Reading mutations in an antibody Fv designed against thioredoxin

The target is thioredoxin from Ditylenchus dipsaci: MVVLEPKDTDEFEKILKNASKSKQMVVVDFFATWCGPCRMMGPKFHKMAEQYAEMIFVKLDVEEHEELVGEYDVKVMPTFVFIKNNDQVEMIEGNNEADLRAALEKHHK

The starting antibody Fv is: VH: QVQLQQPGAELVKPGASVKLSCKASGYTFTSRNMNWVKQRPGQGLEWIGNINLKIGTTNYNEKFKRKATLTVDTSSSTAYMQLSSLTSDDSAVYYCVRLVQGEGVYFYWGQGTLVTVSA VL: DIVMTQAAPSVSVTPGESVSISCRSSKSYVEGGGISFLYWFLQRPGQSPQLLIYRISDRASGVPDRFSGSGSGTAFTLRISRVEAEDVGVYYCLQRLGGLYTFGAGTKLELK

Folding the sequences together gives this model.
């Protein structure tokens, strides 16, 4: 599946609304283009989107999303947030691929 | 359009507590954080902390951790800040503030509550 | 703990001239990959603060282009060209870093 890149909060909320209707998990990668660990995780995140096609994968450039960075209390990069039914259910801080894969398997249907 | 409604003034005695309210209206819950800012007369702005109005998670400026307690009543869309053990240093205007992002970034400020601590 | 320093408590400027206001953040952030946002506000007498600049250099809605922001790292500048009487007030920088917000102490702009 394609990793989605909403332009603003309204587009992101449309993604969450649609995912909630379909009972799908949303997985969000908070990143910056200058962030080295984010660059390492980016290709892996895209591969995970193909592997977990029932989930919705989203990436958000933190420099363009002050509101969402604040809403999810994002402090470091990369940060991965799992959202089910409009609620955050898990957060993984840093480039911890093992924890990210464990969370994907935990929430996998 | 976002509106944050605060009472205009509170007169309180030293050693007491006061609970300030901020009622939110006119927006979606796109951003659920409510920030609180202190300004003493003739002085600068100080960020106190914020609270997520949906889940109640808080962040505090270390300077205010023992002074301020942030809570929320989601049914009335009202945020609260309780200030304890009041002294004259607590006399200030207290603003509630929301950051909202659409085509740009917006900060919506309440009118502020003037707290006066007087013997 | 982040400290935001506006070294000048006030500046005086002749109407029609330009002025710059500086803001410097403390550099120490222990964890790598921290997220930082930088804003500038104007507070006119008797009013709540008005956002001028976000993301270091982006003008807020309705802010004239004679206001501009710049900077990187720990040093930031607000420039006001062709200063008008309505620009009088106190200018604050604000940083969000690590989930916490910190204001500078403010710089008062006065007309000569």
């Amino acid at each position: 599946m394609v990793v989605l890149e909403p332009k603003d909060t309204d587009e992101f909320e449309k993604i969450l609304k649609n995912a909630s209707k379909s009972k799908q998990m949303v997985v969000v990668d908070f990143f910056a283009t200058w962030c080295g660990p984010c660059r390492m995780m980016g290709p892996k995140f895209h591969k995970m989107a193909e592997q977990y096609a029932e989930m919705i994968f989203v990436k958000l450039d933190v420099e363009e999303h002050e509101e969402l960075v604040g809403e999810y209390d994002v402090k470091v990069m990369p940060t991965f947030v799992f959202i089910k039914n409009n609620d955050q259910v898990e957060m993984i801080e840093g480039n911890n691929e093992a924890d990210l894969r464990a969370a994907l398997e935990k929430h996998h249907k | 359009q976002v509106q944050l409604q605060q009472p205009g003034a509170e007169l309180v005695k030293p050693g007491a507590s006061v609970k300030l309210s901020c009622k939110a209206s006119g927006y979606t819950f796109t951003s659920r954080n409510m920030n609180w800012v202190k300004q003493r007369p003739g002085q600068g702005l100080e960020w106190i902390g914020n609270i997520n109005l949906k889940i109640g998670t808080t962040n505090y400026n270390e300077k205010f951790k023992r002074k301020a307690t942030l809570t929320v009543d989601t049914s009335s869309s009202t945020a609260y800040m309780q200030l304890s053990s009041l002294t004259s240093d607590d006399s200030a205007v207290y603003y509630c503030v929301r950051l909202v992002q659409g085509e740009g970034v917006y900060f919506y400020w309440g009118q502020g509550t003037l707290v006066t601590v007087s013997a | 703990d982040i400290v935001m320093t506006q070294a000048a408590p006030s500046v005086s400027v002749t109407p029609g001239e330009s002025v710059s206001i500086s803001c410097r953040s403390s550099k120490s952030y222990v964890e790598g990959g921290g997220i930082s946002f930088l804003y500038w506000f104007l507070q006119r007498p008797g009013q709540s603060p008005q956002l001028l600049i976000y993301r270091i250099s982006d003008r807020a809605s309705g802010v004239p282009d004679r206001f501009s922001g710049s900077g990187s790292g720990t040093a930031f500048t607000l420039r006001i060209s062709r200063v008008e009487a309505e620009d009088v007030g106190v200018y604050y920088c604000l940083q969000r870093l690590g989930g916490l917000y910190t204001f500078g102490a403010g710089t008062k702009l006065e007309l000569k």

The site centers on the target's acidic, largely helical stretch from V62 to Y72 and the loop from D73 to M77, with E13 and N86 nearby. Every structure here is a computed model, so each effect on binding is a prediction and none is a measurement.

Binder residues carry H: for the heavy chain or L: for the light chain, and target residues have no prefix. Numbering runs sequentially along each chain. Each trial mutates the template, meaning the best design so far, and is compared with it.

Trial 1. L:R55, in CDR-L2, forms a salt bridge with E66 and hydrogen bonds to the backbone of E63 and E64. Does L:R55D reduce how well the binder holds onto the target?

Prediction: Yes, the hold is greatly reduced, and no reliable binding pose emerges. Aspartate probably both forfeits those bonds and is repelled by the cluster of glutamates.

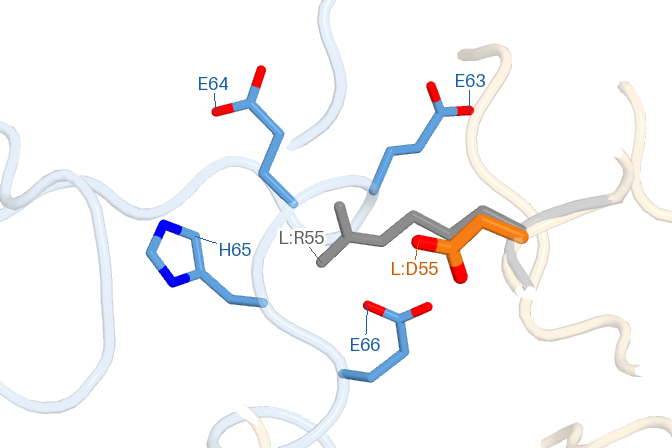
L:R55D is overlaid on the template's pose near E63, E64, H65 and E66, with the old side chain gray, the new one orange and target residues blue. Each close-up shows one of several predicted models, with close polar atoms joined by dashes; the discussion ignores those that don't recur across predictions.

Trial 2. L:G33, in CDR-L1, makes a backbone-to-backbone hydrogen bond with M77. Does L:G33R undermine what the template already does well?

Prediction: Yes, it undermines it severely, leaving the binder's placement uncertain. Such a close backbone approach may depend on glycine's small size or flexibility.

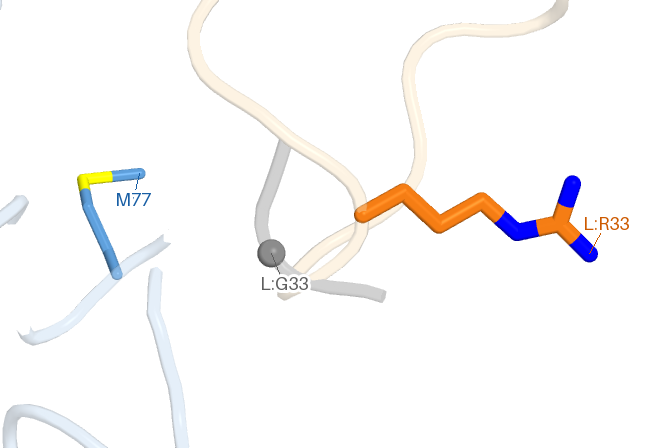
L:G33R is shown with target M77.

Trial 3. L99 of the heavy chain, H:L99 in CDR-H3, rests against E66 and E67. Does binding get worse or better with H:L99A?

Prediction: Much worse, most likely, with no dependable model of the complex. Glutamates have nonpolar stems beneath their charged tips, and alanine is probably too short to cover them.

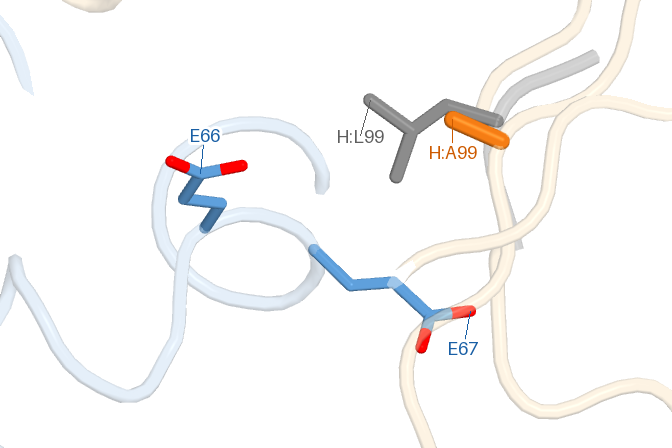
H:L99A is shown with target E66 and E67.

Trial 4. L:R96, in CDR-L3, only grazes V69, G70, D73 and V74. Does L:R96G make the association less stable?

Prediction: Yes, far less stable, and the binder finds no convincing position. The faint contacts do not explain so large a loss, though glycine removes a positive charge near an acidic surface and may loosen the loop.

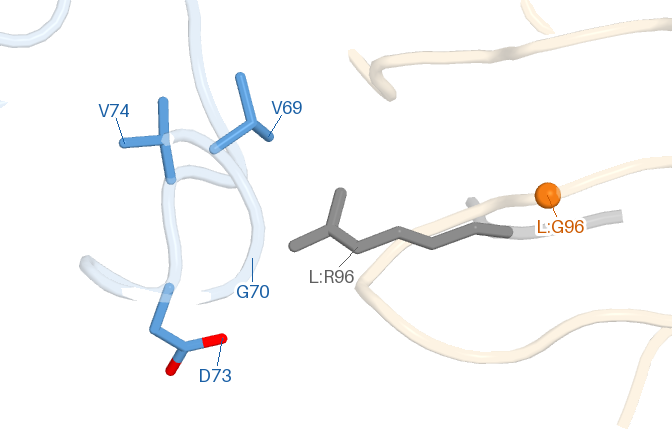
L:R96G is shown with target V69, G70, D73 and V74.

Trial 5. L:R96 still makes its light contacts from V69 to V74. What is the likely effect of L:R96K?

Prediction: Likely a large loss in binding, again without a trustworthy pose. Lysine keeps the charge, which suggests that arginine's reach or its flat, hydrogen-bonding tip also matters.

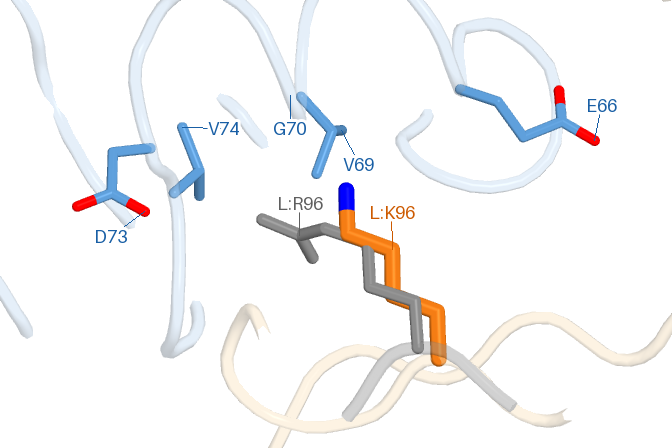
L:R96K is shown with target E66, V69, G70, D73 and V74.

Trial 6. H:L99 lies against E66 and E67 as before. Is the H:L99G variant the better binder?

Prediction: No, it is far worse, and its placement is unresolved. As with alanine, the likely cause is the loss of leucine's bulk against the target helix.

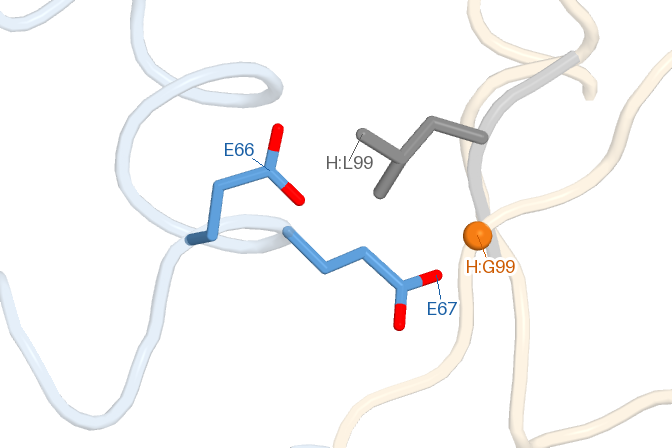
H:L99G is shown with target E66 and E67.

Trial 7. L:I35, in CDR-L1, sits in a largely nonpolar patch formed by V62, V69, V74, K75 and M77. Does L:I35F weaken the binder's hold?

Prediction: No, the hold becomes firmer. Phenylalanine keeps those contacts and also reaches W34 and V76, so the larger ring seems to fill the patch more completely. This variant becomes the template.

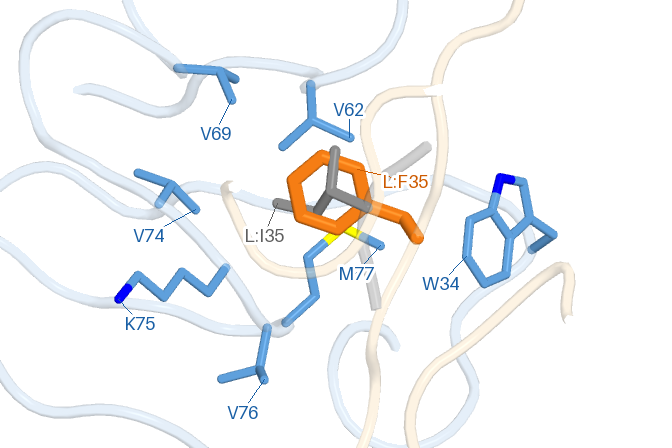
L:I35F is shown with target W34, V62, V69, V74, K75, V76 and M77.

Trial 8. L:F37, also in CDR-L1, leans on V62, E66 and V69. Does L:F37R undermine the template's fit?

Prediction: Yes, badly, and no credible pose remains. Although glutamates are close, this spot is lined by valines, which probably suit a ring far better than a buried charge.

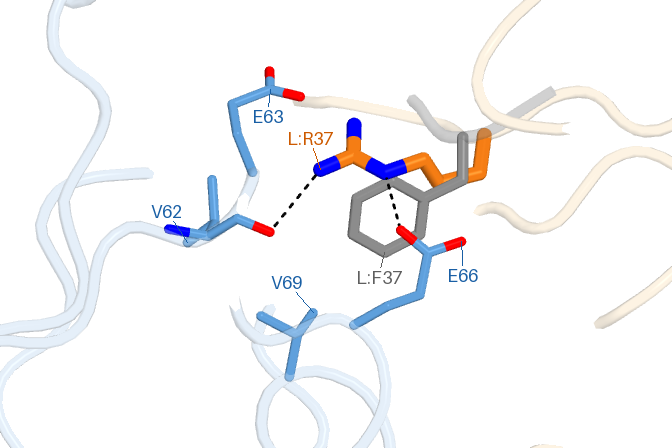
L:F37R is shown with target V62, E63, E66 and V69.

Trial 9. L:F35 spans the patch from V62 and V69 across to W34 and V76. Does binding get worse or better with L:F35L?

Prediction: Worse, most likely. Leucine makes a backbone hydrogen bond with K75 but no longer packs against W34 or V76, and the salt bridge from L:R55 to E66 disappears. Like isoleucine, it seems too small to match the ring.

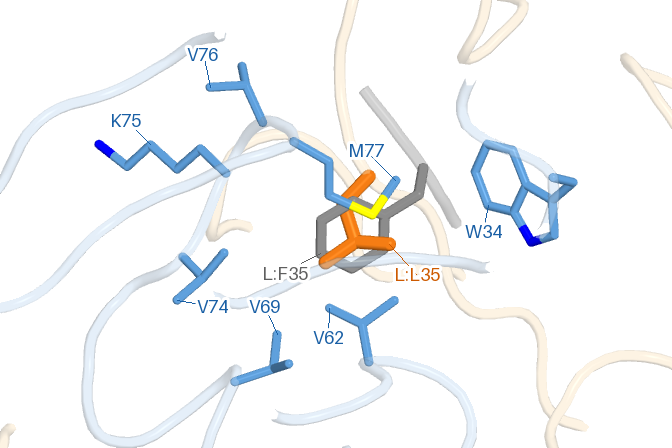
L:F35L is shown with target W34, V62, V69, V74, K75, V76 and M77.

Trial 10. In the current template, L:R96 donates a hydrogen bond to the backbone of V74. Does L:R96M make the association less stable?

Prediction: Yes, it becomes less stable. Methionine settles against E66 and G70 without that bond, while H:N52 loses its bond to the E71 backbone and H:N59 its bond to D73. Together with glycine and lysine, this suggests that arginine's combination of length and polar tip is hard to replace.

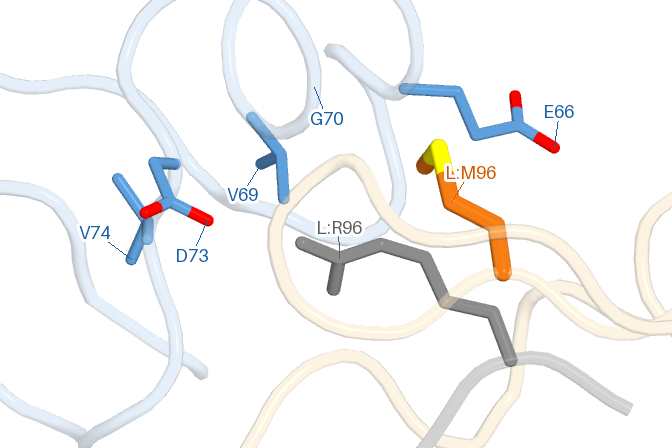
L:R96M is shown with target E66, V69, G70, D73 and V74.

Trial 11. H:N33, in CDR-H1, hydrogen bonds to the backbone of G70, while H:V100 and H:V105, in CDR-H3, just brush E67 and E66 respectively. What is the likely effect of combining H:N33F, H:V100K and H:V105K?

Prediction: Likely a loss in binding, with a shifted pose. H:F33 lies against E67 and E71, H:K100 finds no lasting partner, and H:K105 bonds to the E63 backbone and forms a salt bridge with E66. H:R32 gains a salt bridge with D10, but H:N52, H:K54 and H:N59 lose hydrogen bonds. The new charge pairs apparently fail to repay the disruption, though no single mutation can be blamed.

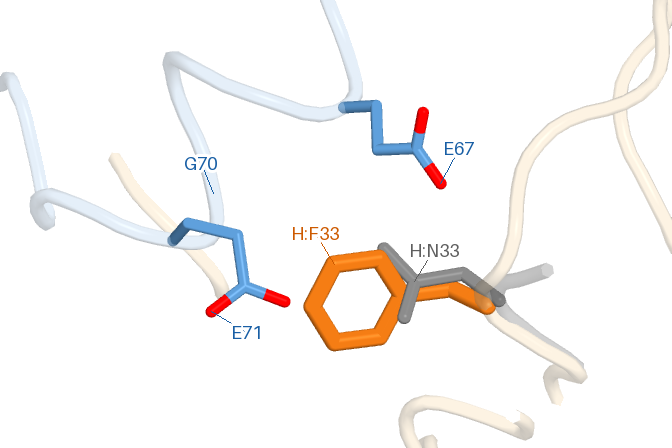
H:N33F is shown with target E67, G70 and E71, with the template laid onto the variant's pose.

Trial 12. L:R55 now contacts E63, bonding to its backbone, and pairs with E66. Is the L:R55Y variant the better binder?

Prediction: No, it is far worse, with no well-defined complex. Since neutral tyrosine fares poorly, as aspartate does, avoiding repulsion seems insufficient, and the position probably needs a positive hydrogen-bond donor.

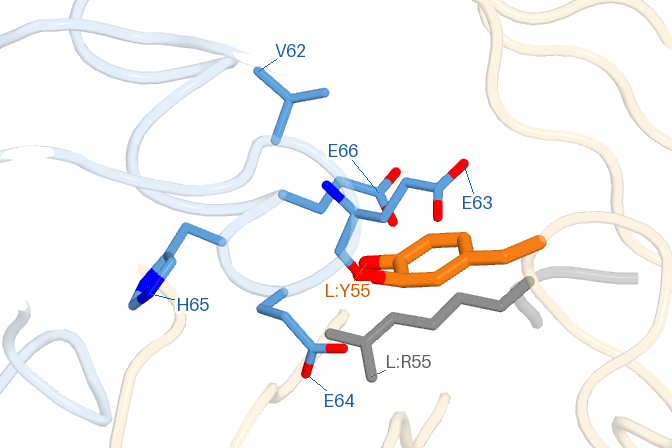
L:R55Y is shown with target V62, E63, E64, H65 and E66.

Trial 13. H:V100 has only a glancing contact with E67. Does H:V100Y reduce the binder's hold?

Prediction: No, the hold is about the same. Tyrosine likewise only skims E67, although L:R55 gains a salt bridge with E64. The side chain probably contributes little to the interface, and the template keeps valine.

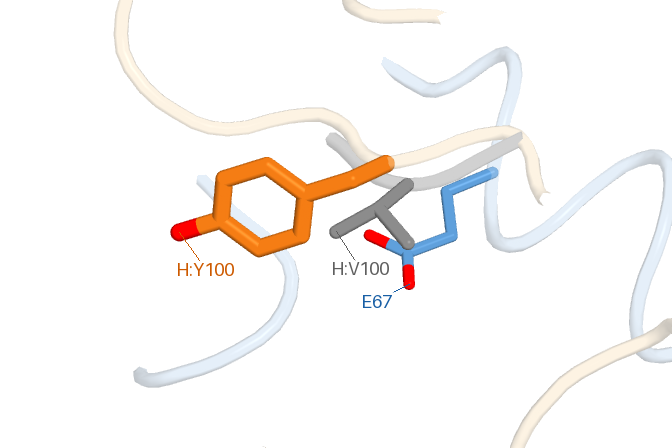
H:V100Y is shown with target E67.

Trial 14. H:F29, in CDR-H1, rests against E13. Does H:F29H undermine what the template does well?

Prediction: No, it builds on it. Histidine contacts T9 and E67 and hydrogen bonds to D10 and E67. H:S31 gains bonds to E13 and E67, while H:N33 loses its bond to G70. A polar ring plausibly suits this acidic corner better than a purely nonpolar one, and the variant becomes the template.

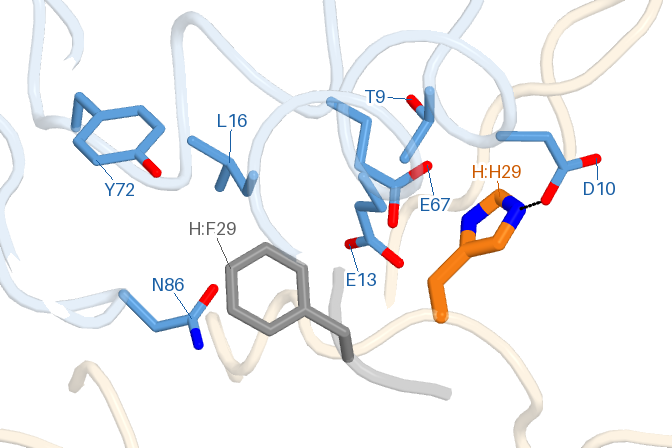
H:F29H is shown with nearby target residues, including T9, D10, E13 and E67.

Trial 15. H:Y27, in CDR-H1, has no consistent contact with the target. Does binding get worse or better with H:Y27P?

Prediction: Worse, most likely. Proline makes no lasting contact either, and although H:N33 recovers its bond to G70, H:H29 loses its contacts with T9 and E67. Proline may reshape the loop that presents the histidine.

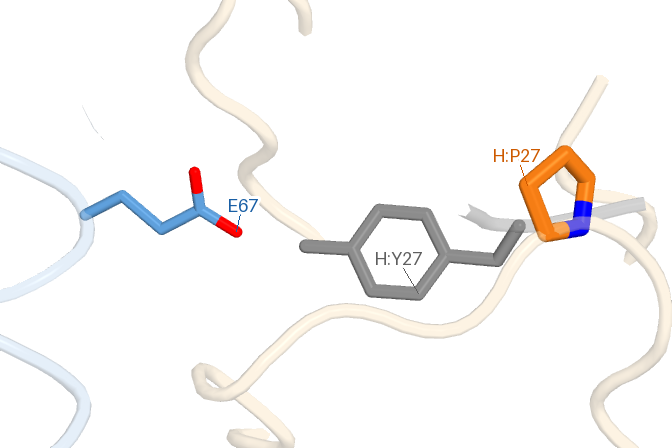
H:Y27P is shown with target E67.

Trial 16. H:G102, in CDR-H3, comes just within reach of D8. Does H:G102L make the association less stable?

Prediction: Yes, it becomes less stable. Leucine only grazes D8 and D10, and H:N33 regains its bond to G70. These contacts do not explain the loss; perhaps the loop needs glycine's flexibility.

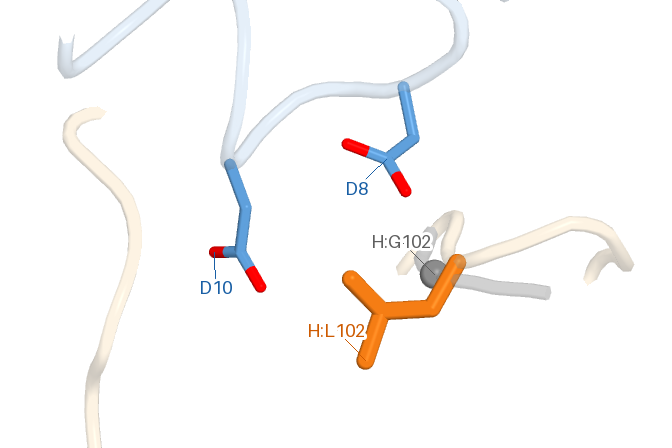
H:G102L is shown with target D8 and D10.

Trial 17. In CDR-H2, H:N52 hydrogen bonds to the backbone and side chain of E71, and H:L53 has no regular target contact. In CDR-L3, L:G98 lightly touches K75. What is the likely effect of combining H:N52Q, H:L53P and L:G98V?

Prediction: Likely a gain in binding. H:Q52 trades those bonds for packing against E71 and D73, H:P53 stays out of steady contact, and L:V98 nestles against K75. H:K54 now meets E71, H:I55 meets Y72, and H:N33 bonds to G70 again, while H:S31 loses its bond to E13 and H:K54 its bond to N86. Closer packing may outweigh the lost bonds, but the credit cannot be divided among the mutations. All three are carried forward.

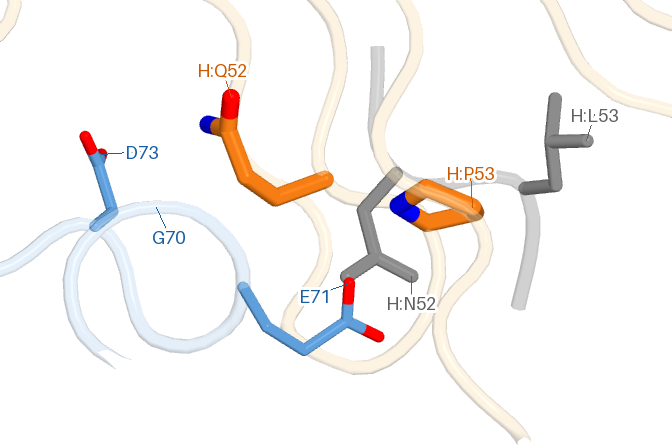
H:N52Q and H:L53P are shown with target G70, E71 and D73.

The best design overall comes from trial 17 and carries H:F29H, H:N52Q, H:L53P, L:I35F and L:G98V. It is predicted to bind far better than the starting Fv, and its interface is modeled with confidence.

Its sequence is: VH: QVQLQQPGAELVKPGASVKLSCKASGYTHTSRNMNWVKQRPGQGLEWIGNIQPKIGTTNYNEKFKRKATLTVDTSSSTAYMQLSSLTSDDSAVYYCVRLVQGEGVYFYWGQGTLVTVSA VL: DIVMTQAAPSVSVTPGESVSISCRSSKSYVEGGGFSFLYWFLQRPGQSPQLLIYRISDRASGVPDRFSGSGSGTAFTLRISRVEAEDVGVYYCLQRLVGLYTFGAGTKLELK

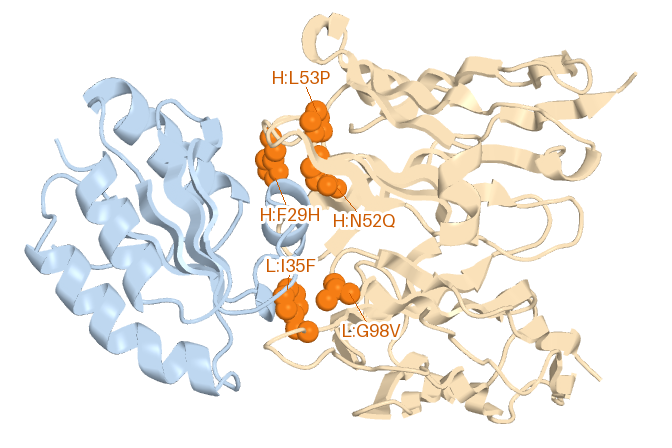
The whole final complex is shown with the target pale blue, the binder pale orange and side chains that differ from the start as orange spheres.

For this target, the predictions favor aromatic rings on the nonpolar patch around V62 and V69: phenylalanine at L:35, reaching W34 and V76, and phenylalanine at L:37. Beside them, glycine at L:33 lets the backbone meet M77. On the acidic helix, they favor arginine at L:55, facing E63, E64 and E66, and leucine at H:99, covering E66 and E67. Arginine at L:96 bonds to the V74 backbone, and histidine at H:29 engages D10 and E67. H:Q101 and H:T30 to H:N33 supply further hydrogen bonds, though none is tested alone, and the combined CDR-H2 and CDR-L3 mutations add packing from E71 to K75.

The predictions argue against shrinking H:L99 or L:F35, replacing either arginine, putting a charge at L:37, enlarging L:G33 or H:G102, and placing proline at H:27. Although the site is acidic, none of the variants that introduce a new lysine or arginine improves predicted binding. The favored side chains are those that match their immediate surroundings in both shape and chemistry.